# Fitting a minibinder to complement C1q-like protein 4

The side of a beta sheet poses a chemical problem for a binder. Oily side chains lie beside polar groups and backbone atoms, and covering one kind often means taking water away from the other. This site on complement C1q-like protein 4, from the sea bream Sparus aurata, offers such a mixture across its strands and neighboring loops.

The target sequence: MIMFYFMVDKVMFTAVAAQGGNFGPFPTNRTLKFDTIITNVGGGYDNTSGEFTAPLTGVYYFTFSYEAKEDNKSGLSLMKNSSVIVKGADNNKKGEYLTDNGGNSAILQLQSGDKVSVQLPANHCVWTADNTTSFSGFLIAK

The starting design, a 66-residue minibinder: MKVYKVTDDDDFEILSKTLISQIISDDPDKTAWLYRAIFRLNGKTYKGEVIKFKTGTYLVFGIKLN

Predicted structure:
Amino acid sequence: MIMFYFMVDKVMFTAVAAQGGNFGPFPTNRTLKFDTIITNVGGGYDNTSGEFTAPLTGVYYFTFSYEAKEDNKSGLSLMKNSSVIVKGADNNKKGEYLTDNGGNSAILQLQSGDKVSVQLPANHCVWTADNTTSFSGFLIAK
Amino acid sequence: MKVYKVTDDDDFEILSKTLISQIISDDPDKTAWLYRAIFRLNGKTYKGEVIKFKTGTYLVFGIKLN
């Protein structure tokens, strides 16, 4: 019997932004609400606020992905409470002939109650159709 | 998302890696490094991410490169 996924299975979520069309641009920063829940074990993701609230203190992995569009400024930031943790970037410049979605990942030590969200910076937009803009996280160590 | 915990019975090799995030803690169970990586696991090659804990545990996930 294989037991090695118990901590991953206790708290995990994946959600997509499926409002349809472009989200943004706006003159101010906006929290992106990933309105369509794929999974939400442990109930930490609230798709009405766009926030993950850590139900347990521990080490968490987060990843977000979005469609990068050449003719619009695109980008997202991963937030812990009020702090920017990492920003997504268009990966075209690093792999010059590879066209990927933008995105990034991070591991974070969280206390129970800490909030993690994805913010659209002012004057940026992302695509919210075809399940190309997503946010996931899971507990990897207590 | 499918996350695989590497065991001693696995044939595992990191072919290339870039550090993208880390936690350094007084608790070794909470000290970890996150890499973007290309890795081989049990005869197959993947592009994805690897989390290494100071305790020696690896968690890996990614897309098979065919």

All structures and effects on binding described here are computed by a prediction model, not measured in a laboratory. Each variant makes one edit to the best design so far. Both chains have a position 61 at the interface, so watch which is meant.

## Beside the target's Tyr61

The first edit changes the binder's phenylalanine 61 to glutamate. The phenylalanine, on strand 5, rests against target Tyr61. The variant is far less likely to bind, by the model, which finds no reliable placement for it. A plausible reason is the cost of putting a charge against an aromatic surface.

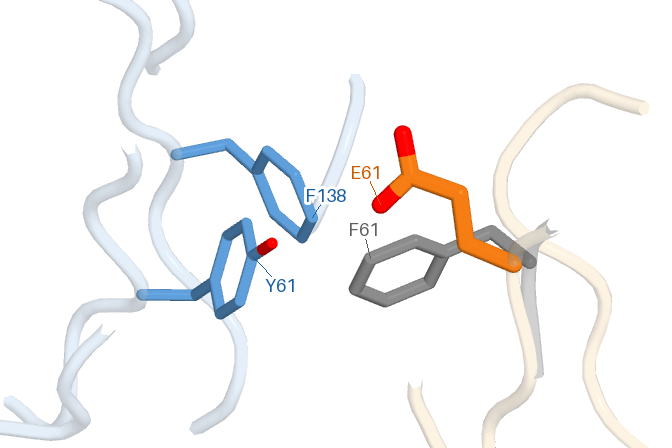
Phenylalanine 61 to glutamate, laid onto the earlier design's pose, with the old side chain gray, the new one orange, and target Tyr61 and Phe138 blue. In every panel, a dashed line is a polar contact in that particular model; a bond that most other predictions lack is treated as absent in the text.

## Around the target's Ile107

On binder strand 1, Ser21 touches target Ala106 and hydrogen bonds to the backbone of target Ile107. Changing serine 21 to leucine is predicted to impair binding severely, and the pose becomes uncertain. Leucine has no hydroxyl and needs much more room, so lost hydrogen bonding or crowding could be responsible.

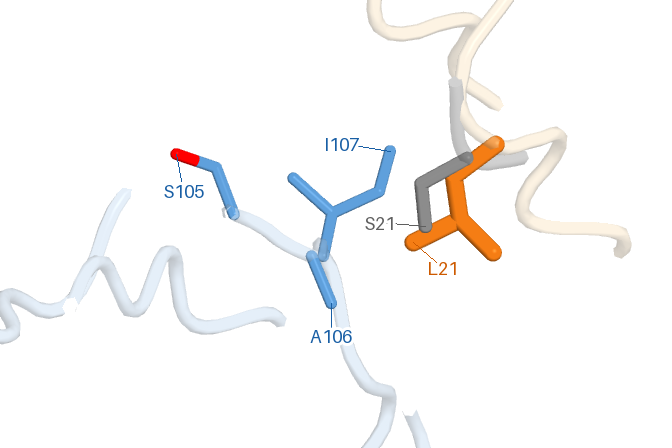
Serine 21 to leucine, overlaid on the earlier pose beside target Ser105, Ala106 and Ile107.

Next door, the edit is glutamine 22 to valine, at a position that only grazes target Ile107. This variant ranks far lower and has no dependable pose. So faint a contact does not explain so large a loss.

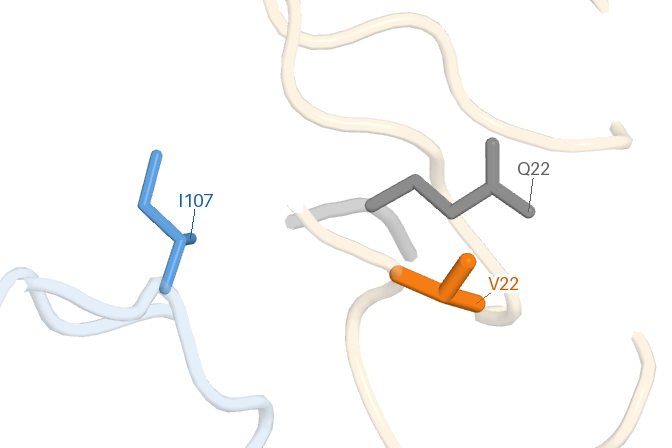
Glutamine 22 to valine, near target Ile107.

The binder's Ala32, on strand 2, also just brushes target Ile107. Changing alanine 32 to histidine is computed to be highly unfavorable, and the model cannot place the binder with confidence. Perhaps a rigid, polar ring fits poorly among the target's nonpolar side chains here.

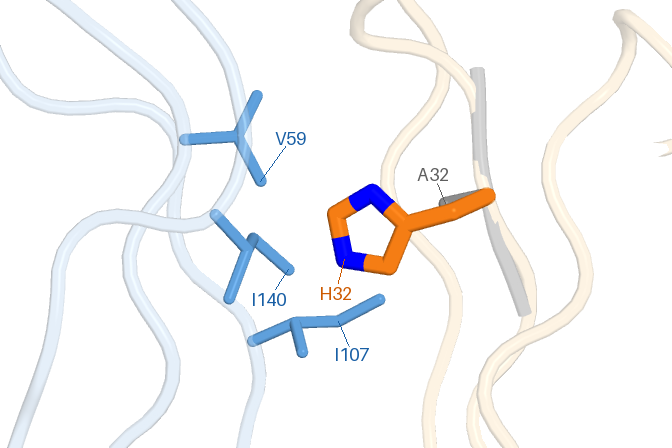
Alanine 32 to histidine, overlaid on the earlier pose with target Val59, Ile107 and Ile140.

Back on strand 1, the binder's Ile23 lies against target Val59, Ile107, Leu108 and Gln109. Changing isoleucine 23 to valine is predicted to improve binding, and this variant becomes the best design so far. Valine keeps the hydrophobic partners and lets go of target Gln109. One carbon smaller, it may settle more easily into the nonpolar patch.

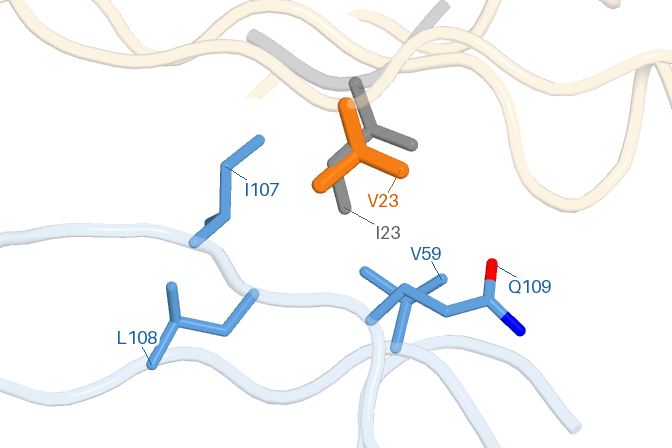
Isoleucine 23 to valine, among target Val59, Ile107, Leu108 and Gln109.

With Val23 carried forward, the next variant changes alanine 32 to methionine, where the alanine scarcely reaches target Ile107. It ranks about the same and is not kept. Methionine packs against target Val59, Ile107 and Ile140, but binder Ile51 loses target Tyr61 and Ile140, and binder Phe53 loses target Ala141. The gains and losses may cancel. Size alone is therefore unlikely to explain the histidine result.

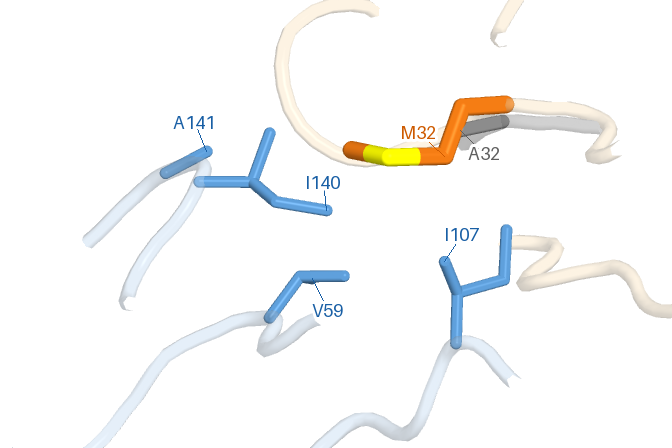
Alanine 32 to methionine, with target Val59, Ile107, Ile140 and Ala141.

In the loop after strand 1, binder Ser25 makes glancing contact with target Gln109. Changing serine 25 to aspartate is computed to be neutral, so serine stays. Aspartate hydrogen bonds to that glutamine, which binder Val23 now touches too. Binder Tyr4 gains target Met3, while binder Phe53 loses target Ala141. The new hydrogen bond may be worth little more than the bonds to water it replaces.

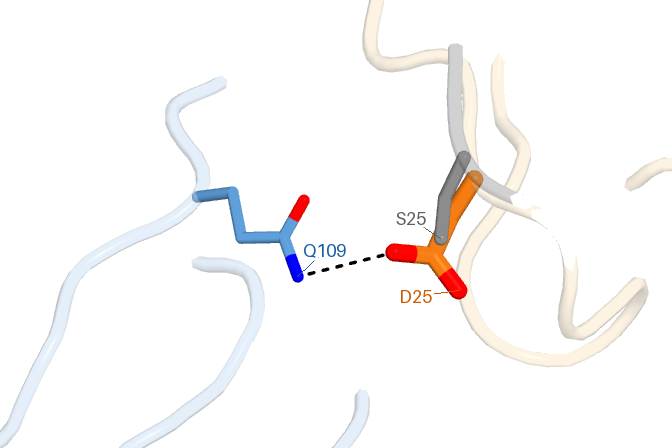
Serine 25 to aspartate, beside target Gln109.

## Across the target's Tyr61, Phe138 and Ile140

In the best design so far, binder Phe61 touches both Tyr61 and Phe138 of the target. Changing phenylalanine 61 to tyrosine gives an equivalent design by the score, and the edit is not adopted. The tyrosine makes no lasting target contact, and binder Phe53 slips off target Ala141. The phenylalanine's contacts thus seem dispensable, which points to charge as glutamate's problem.

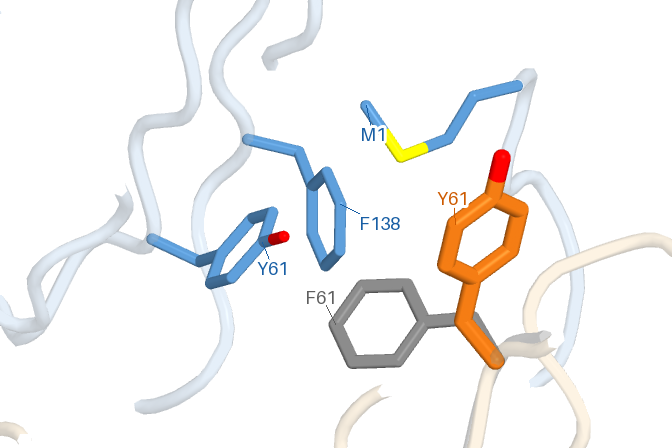
Phenylalanine 61 to tyrosine in the binder, with target Met1, Tyr61 and Phe138.

From strand 2, binder Leu34 reaches target Tyr61, Ser105, Ala106 and Ile107. Changing leucine 34 to isoleucine makes the design far less likely to bind, by the model, and no convincing pose remains. The two residues are isomers, so shape is the likely cause: isoleucine branches closer to the backbone and may not fit the same space.

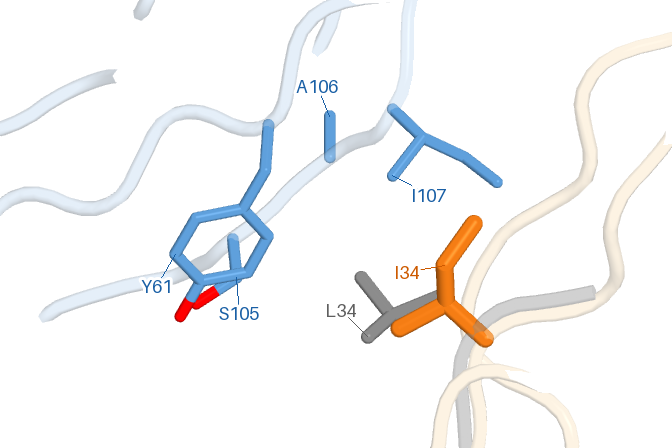
Leucine 34 to isoleucine, overlaid on the earlier pose with target Tyr61, Ser105, Ala106 and Ile107.

In the binder's N-terminal loop, Val3 leans on target Phe138. Changing valine 3 to glycine leaves predicted binding about where it was, and valine stays. Glycine only skims target Phe4, and binder Phe53 loses target Ala141. The valine's packing apparently contributes little.

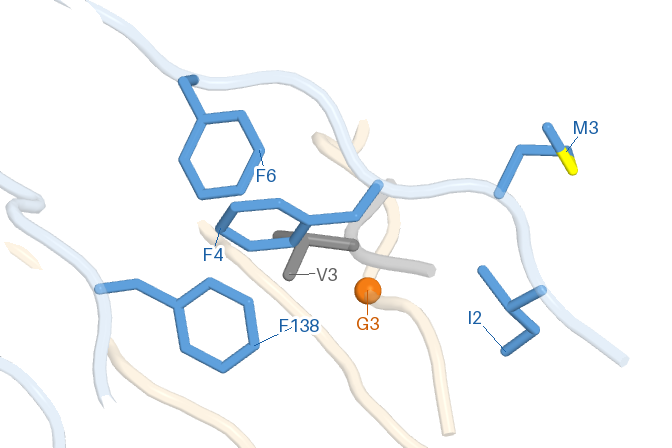
Valine 3 to glycine, with target Ile2, Met3, Phe4, Phe6 and Phe138.

At the same contact with target Phe138, another variant changes valine 3 to isoleucine. It ranks level with the best design so far and is set aside. Isoleucine touches the same ring and finds no new partner, consistent with a position that cares little about size.

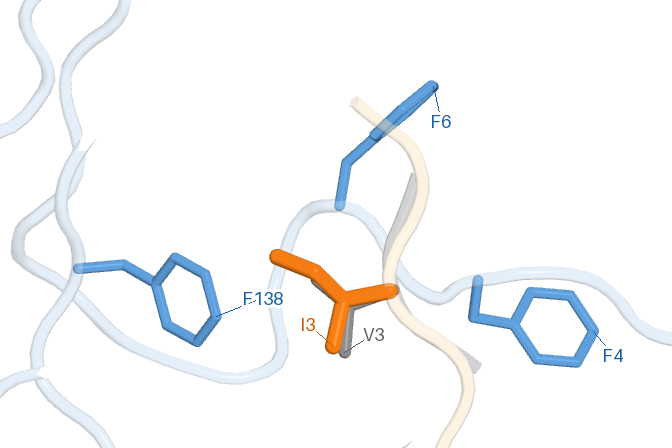
Valine 3 to isoleucine, near target Phe4, Phe6 and Phe138.

On strand 5, binder Leu59 sits against target Ile140. Changing leucine 59 to phenylalanine is computed to be unfavorable. The ring holds no stable contact with the target, suggesting that a broad, flat side chain cannot take leucine's place, however hydrophobic it is.

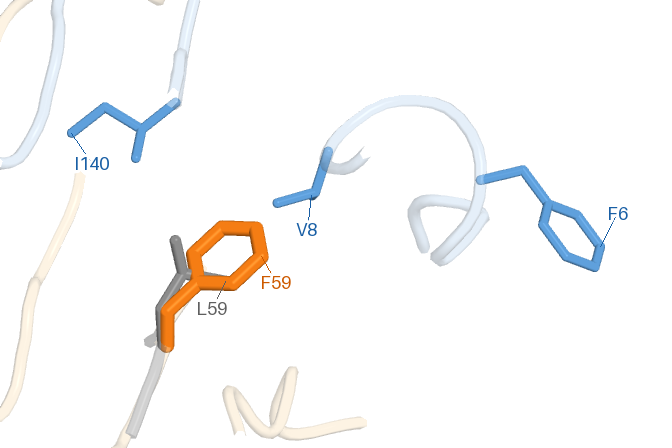
Leucine 59 to phenylalanine, with target Phe6, Val8 and Ile140.

## The rim and the target's chain ends

The binder's loop residue Lys30 lies along target Val59 and Lys142. The change of lysine 30 to histidine is neutral by the score and is not kept. Histidine retains both partners, adds target Ala141, and hydrogen bonds to target Gln109 and the backbone of target Lys142. These richer contacts do not explain the flat result, though competition from water may offset them.

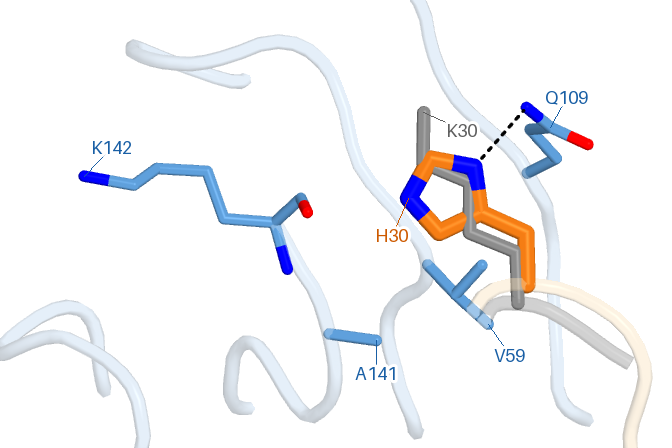
Lysine 30 to histidine, among target Val59, Gln109, Ala141 and Lys142.

Next comes isoleucine 63 to threonine, at a position on binder strand 5 with no consistent target contact. The variant is about as likely to bind, by the model, and isoleucine stays. Threonine does not engage the target either, which probably explains the indifference.

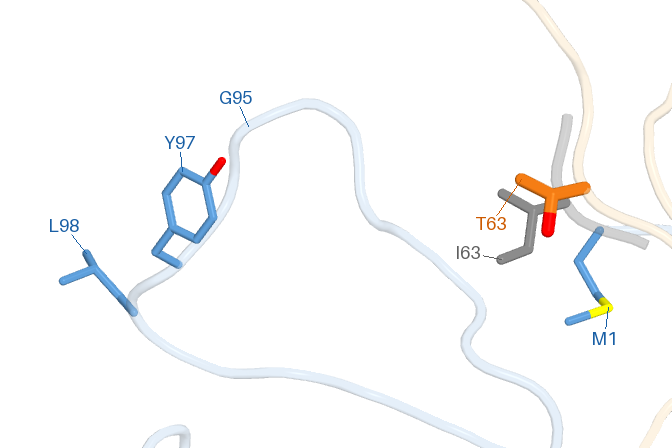
Isoleucine 63 to threonine, with target Met1, Gly95, Tyr97 and Leu98.

In the N-terminal loop, binder Tyr4 rests on target Ile2. Changing tyrosine 4 to asparagine has little predicted effect and is not carried forward. Asparagine has no regular partner on the target, and binder Phe53 again loses target Ala141. Neither lost contact appears important.

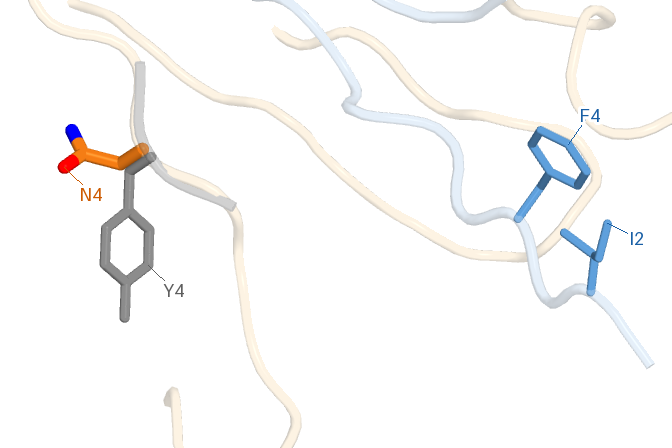
Tyrosine 4 to asparagine, near target Ile2 and Phe4.

## Along the binder's first strand

The edit here is glutamine 22 to serine, replacing a residue that lightly touches target Ile107. The ranking is essentially unchanged, so glutamine remains. Serine makes the same faint contact. Since both polar residues are tolerated and valine is not, polarity or the lack of a branch near the backbone may matter, although the contacts cannot say which.

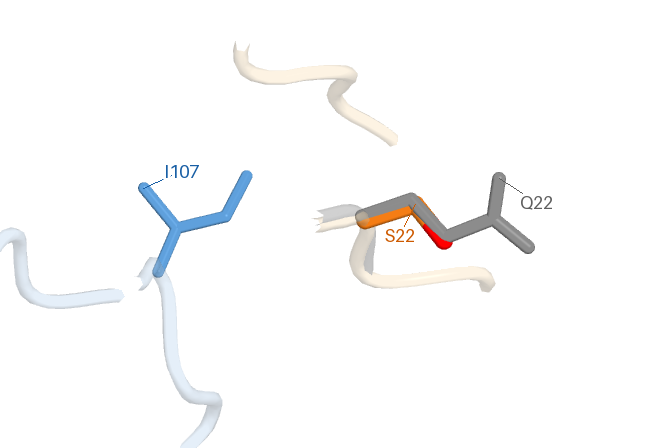
Glutamine 22 to serine, beside target Ile107.

Binder Val23 nestles against target Val59, Ile107 and Leu108. Changing valine 23 to glutamate gives an inferior design by the score. Glutamate touches target Ile107, Leu108 and Gln109 and hydrogen bonds to the backbone of the last, but it loses target Val59. That bond probably cannot repay the lost packing and the cost of a charge in nonpolar surroundings.

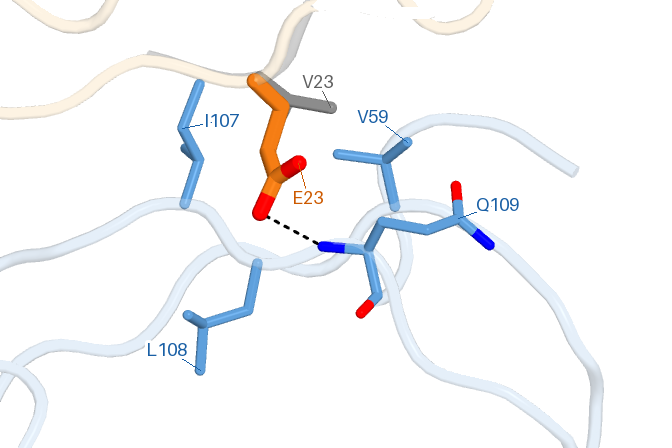
Valine 23 to glutamate, with target Val59, Ile107, Leu108 and Gln109.

## The ring and hydroxyl of the target's Tyr61

On strand 5, the next variant changes phenylalanine 61 to methionine, replacing the ring that meets target Tyr61 and Phe138. It ranks higher and becomes the best design so far. Methionine touches only target Tyr61, and binder Phe53 loses target Ala141, so the contacts alone do not explain the gain. A flexible, nonpolar chain may fit beside the target's ring more comfortably than phenylalanine or tyrosine, without glutamate's charge.

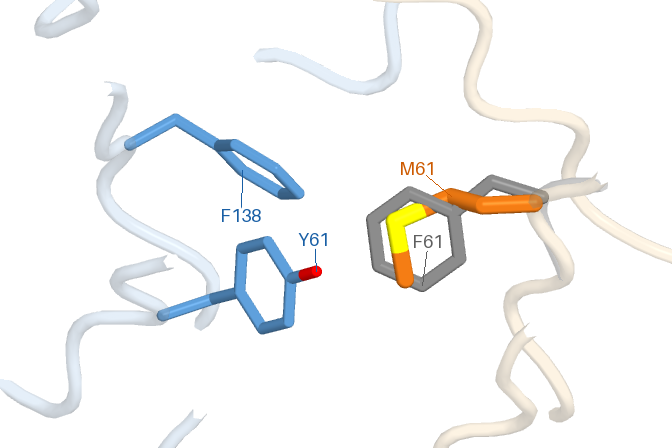
Phenylalanine 61 to methionine in the binder, beside target Tyr61 and Phe138.

On strand 4 of this Met61 design, binder Glu49 packs against target Tyr61 and hydrogen bonds to both it and target Ser105. Changing glutamate 49 to valine is predicted to impair binding, so glutamate stays. Valine still touches the tyrosine, and binder Phe53 regains target Ala141, but the hydrogen bonds are gone. The target's two hydroxyl groups probably need the polar partner that the carboxylate supplies.

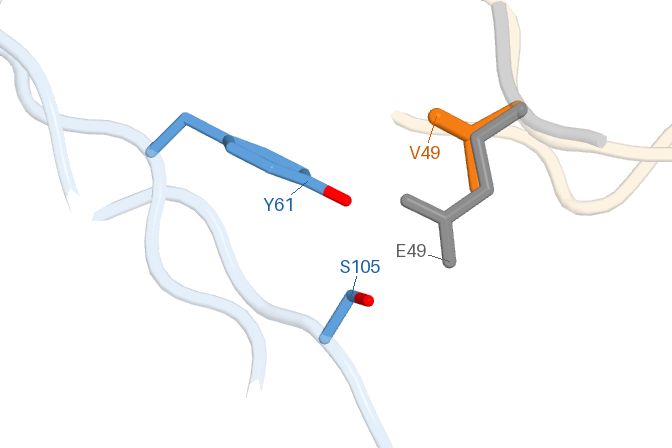
Glutamate 49 to valine, with target Tyr61 and Ser105.

## The whole interface

The best design overall carries two edits, isoleucine 23 to valine and phenylalanine 61 to methionine. It ranks far higher than the starting design, and its interface is predicted with confidence.

Its sequence: MKVYKVTDDDDFEILSKTLISQVISDDPDKTAWLYRAIFRLNGKTYKGEVIKFKTGTYLVMGIKLN

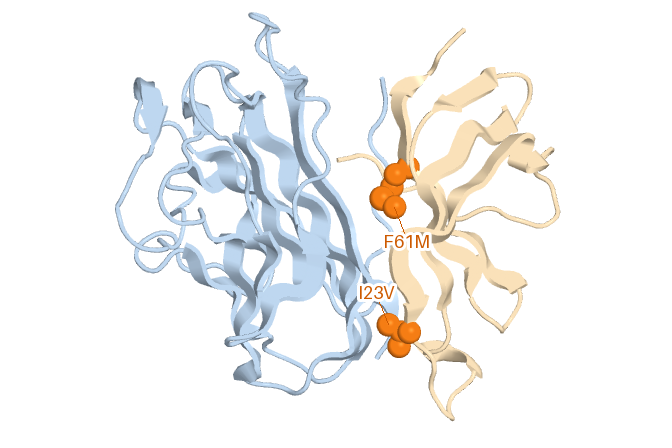
The final complex, with the target pale blue, the binder pale orange, and the changed side chains, Val23 and Met61, as orange spheres.

The predictions favor a binder that covers the target's Val59, Tyr61, Ile107 and Ile140 with well-fitted nonpolar side chains of modest size. On the binder, that means valine at 23, leucine at 34 and 59, and methionine at 61. Ile51 and Phe53 also cover this surface, though no variant tests them. Shape appears to count heavily, since even an isomer at position 34 brings a large predicted loss.

Polar residues are favored where the target offers polar partners: a small serine at binder position 21 by the backbone of target Ile107, and glutamate at 49 for target Tyr61 and Ser105. Binder position 22 accepts glutamine or serine, and 32 accepts alanine or methionine. Positions 3, 4, 25, 30 and 63 tolerate the edits tried, and extra hydrogen bonds from the loops bring no predicted gain.

In the binder, the predictions argue against glutamate at 23 or 61, leucine at 21, valine at 22 or 49, histidine at 32, isoleucine at 34 and phenylalanine at 59. They favor matching shape and polarity on the central strands over adding contacts around the rim.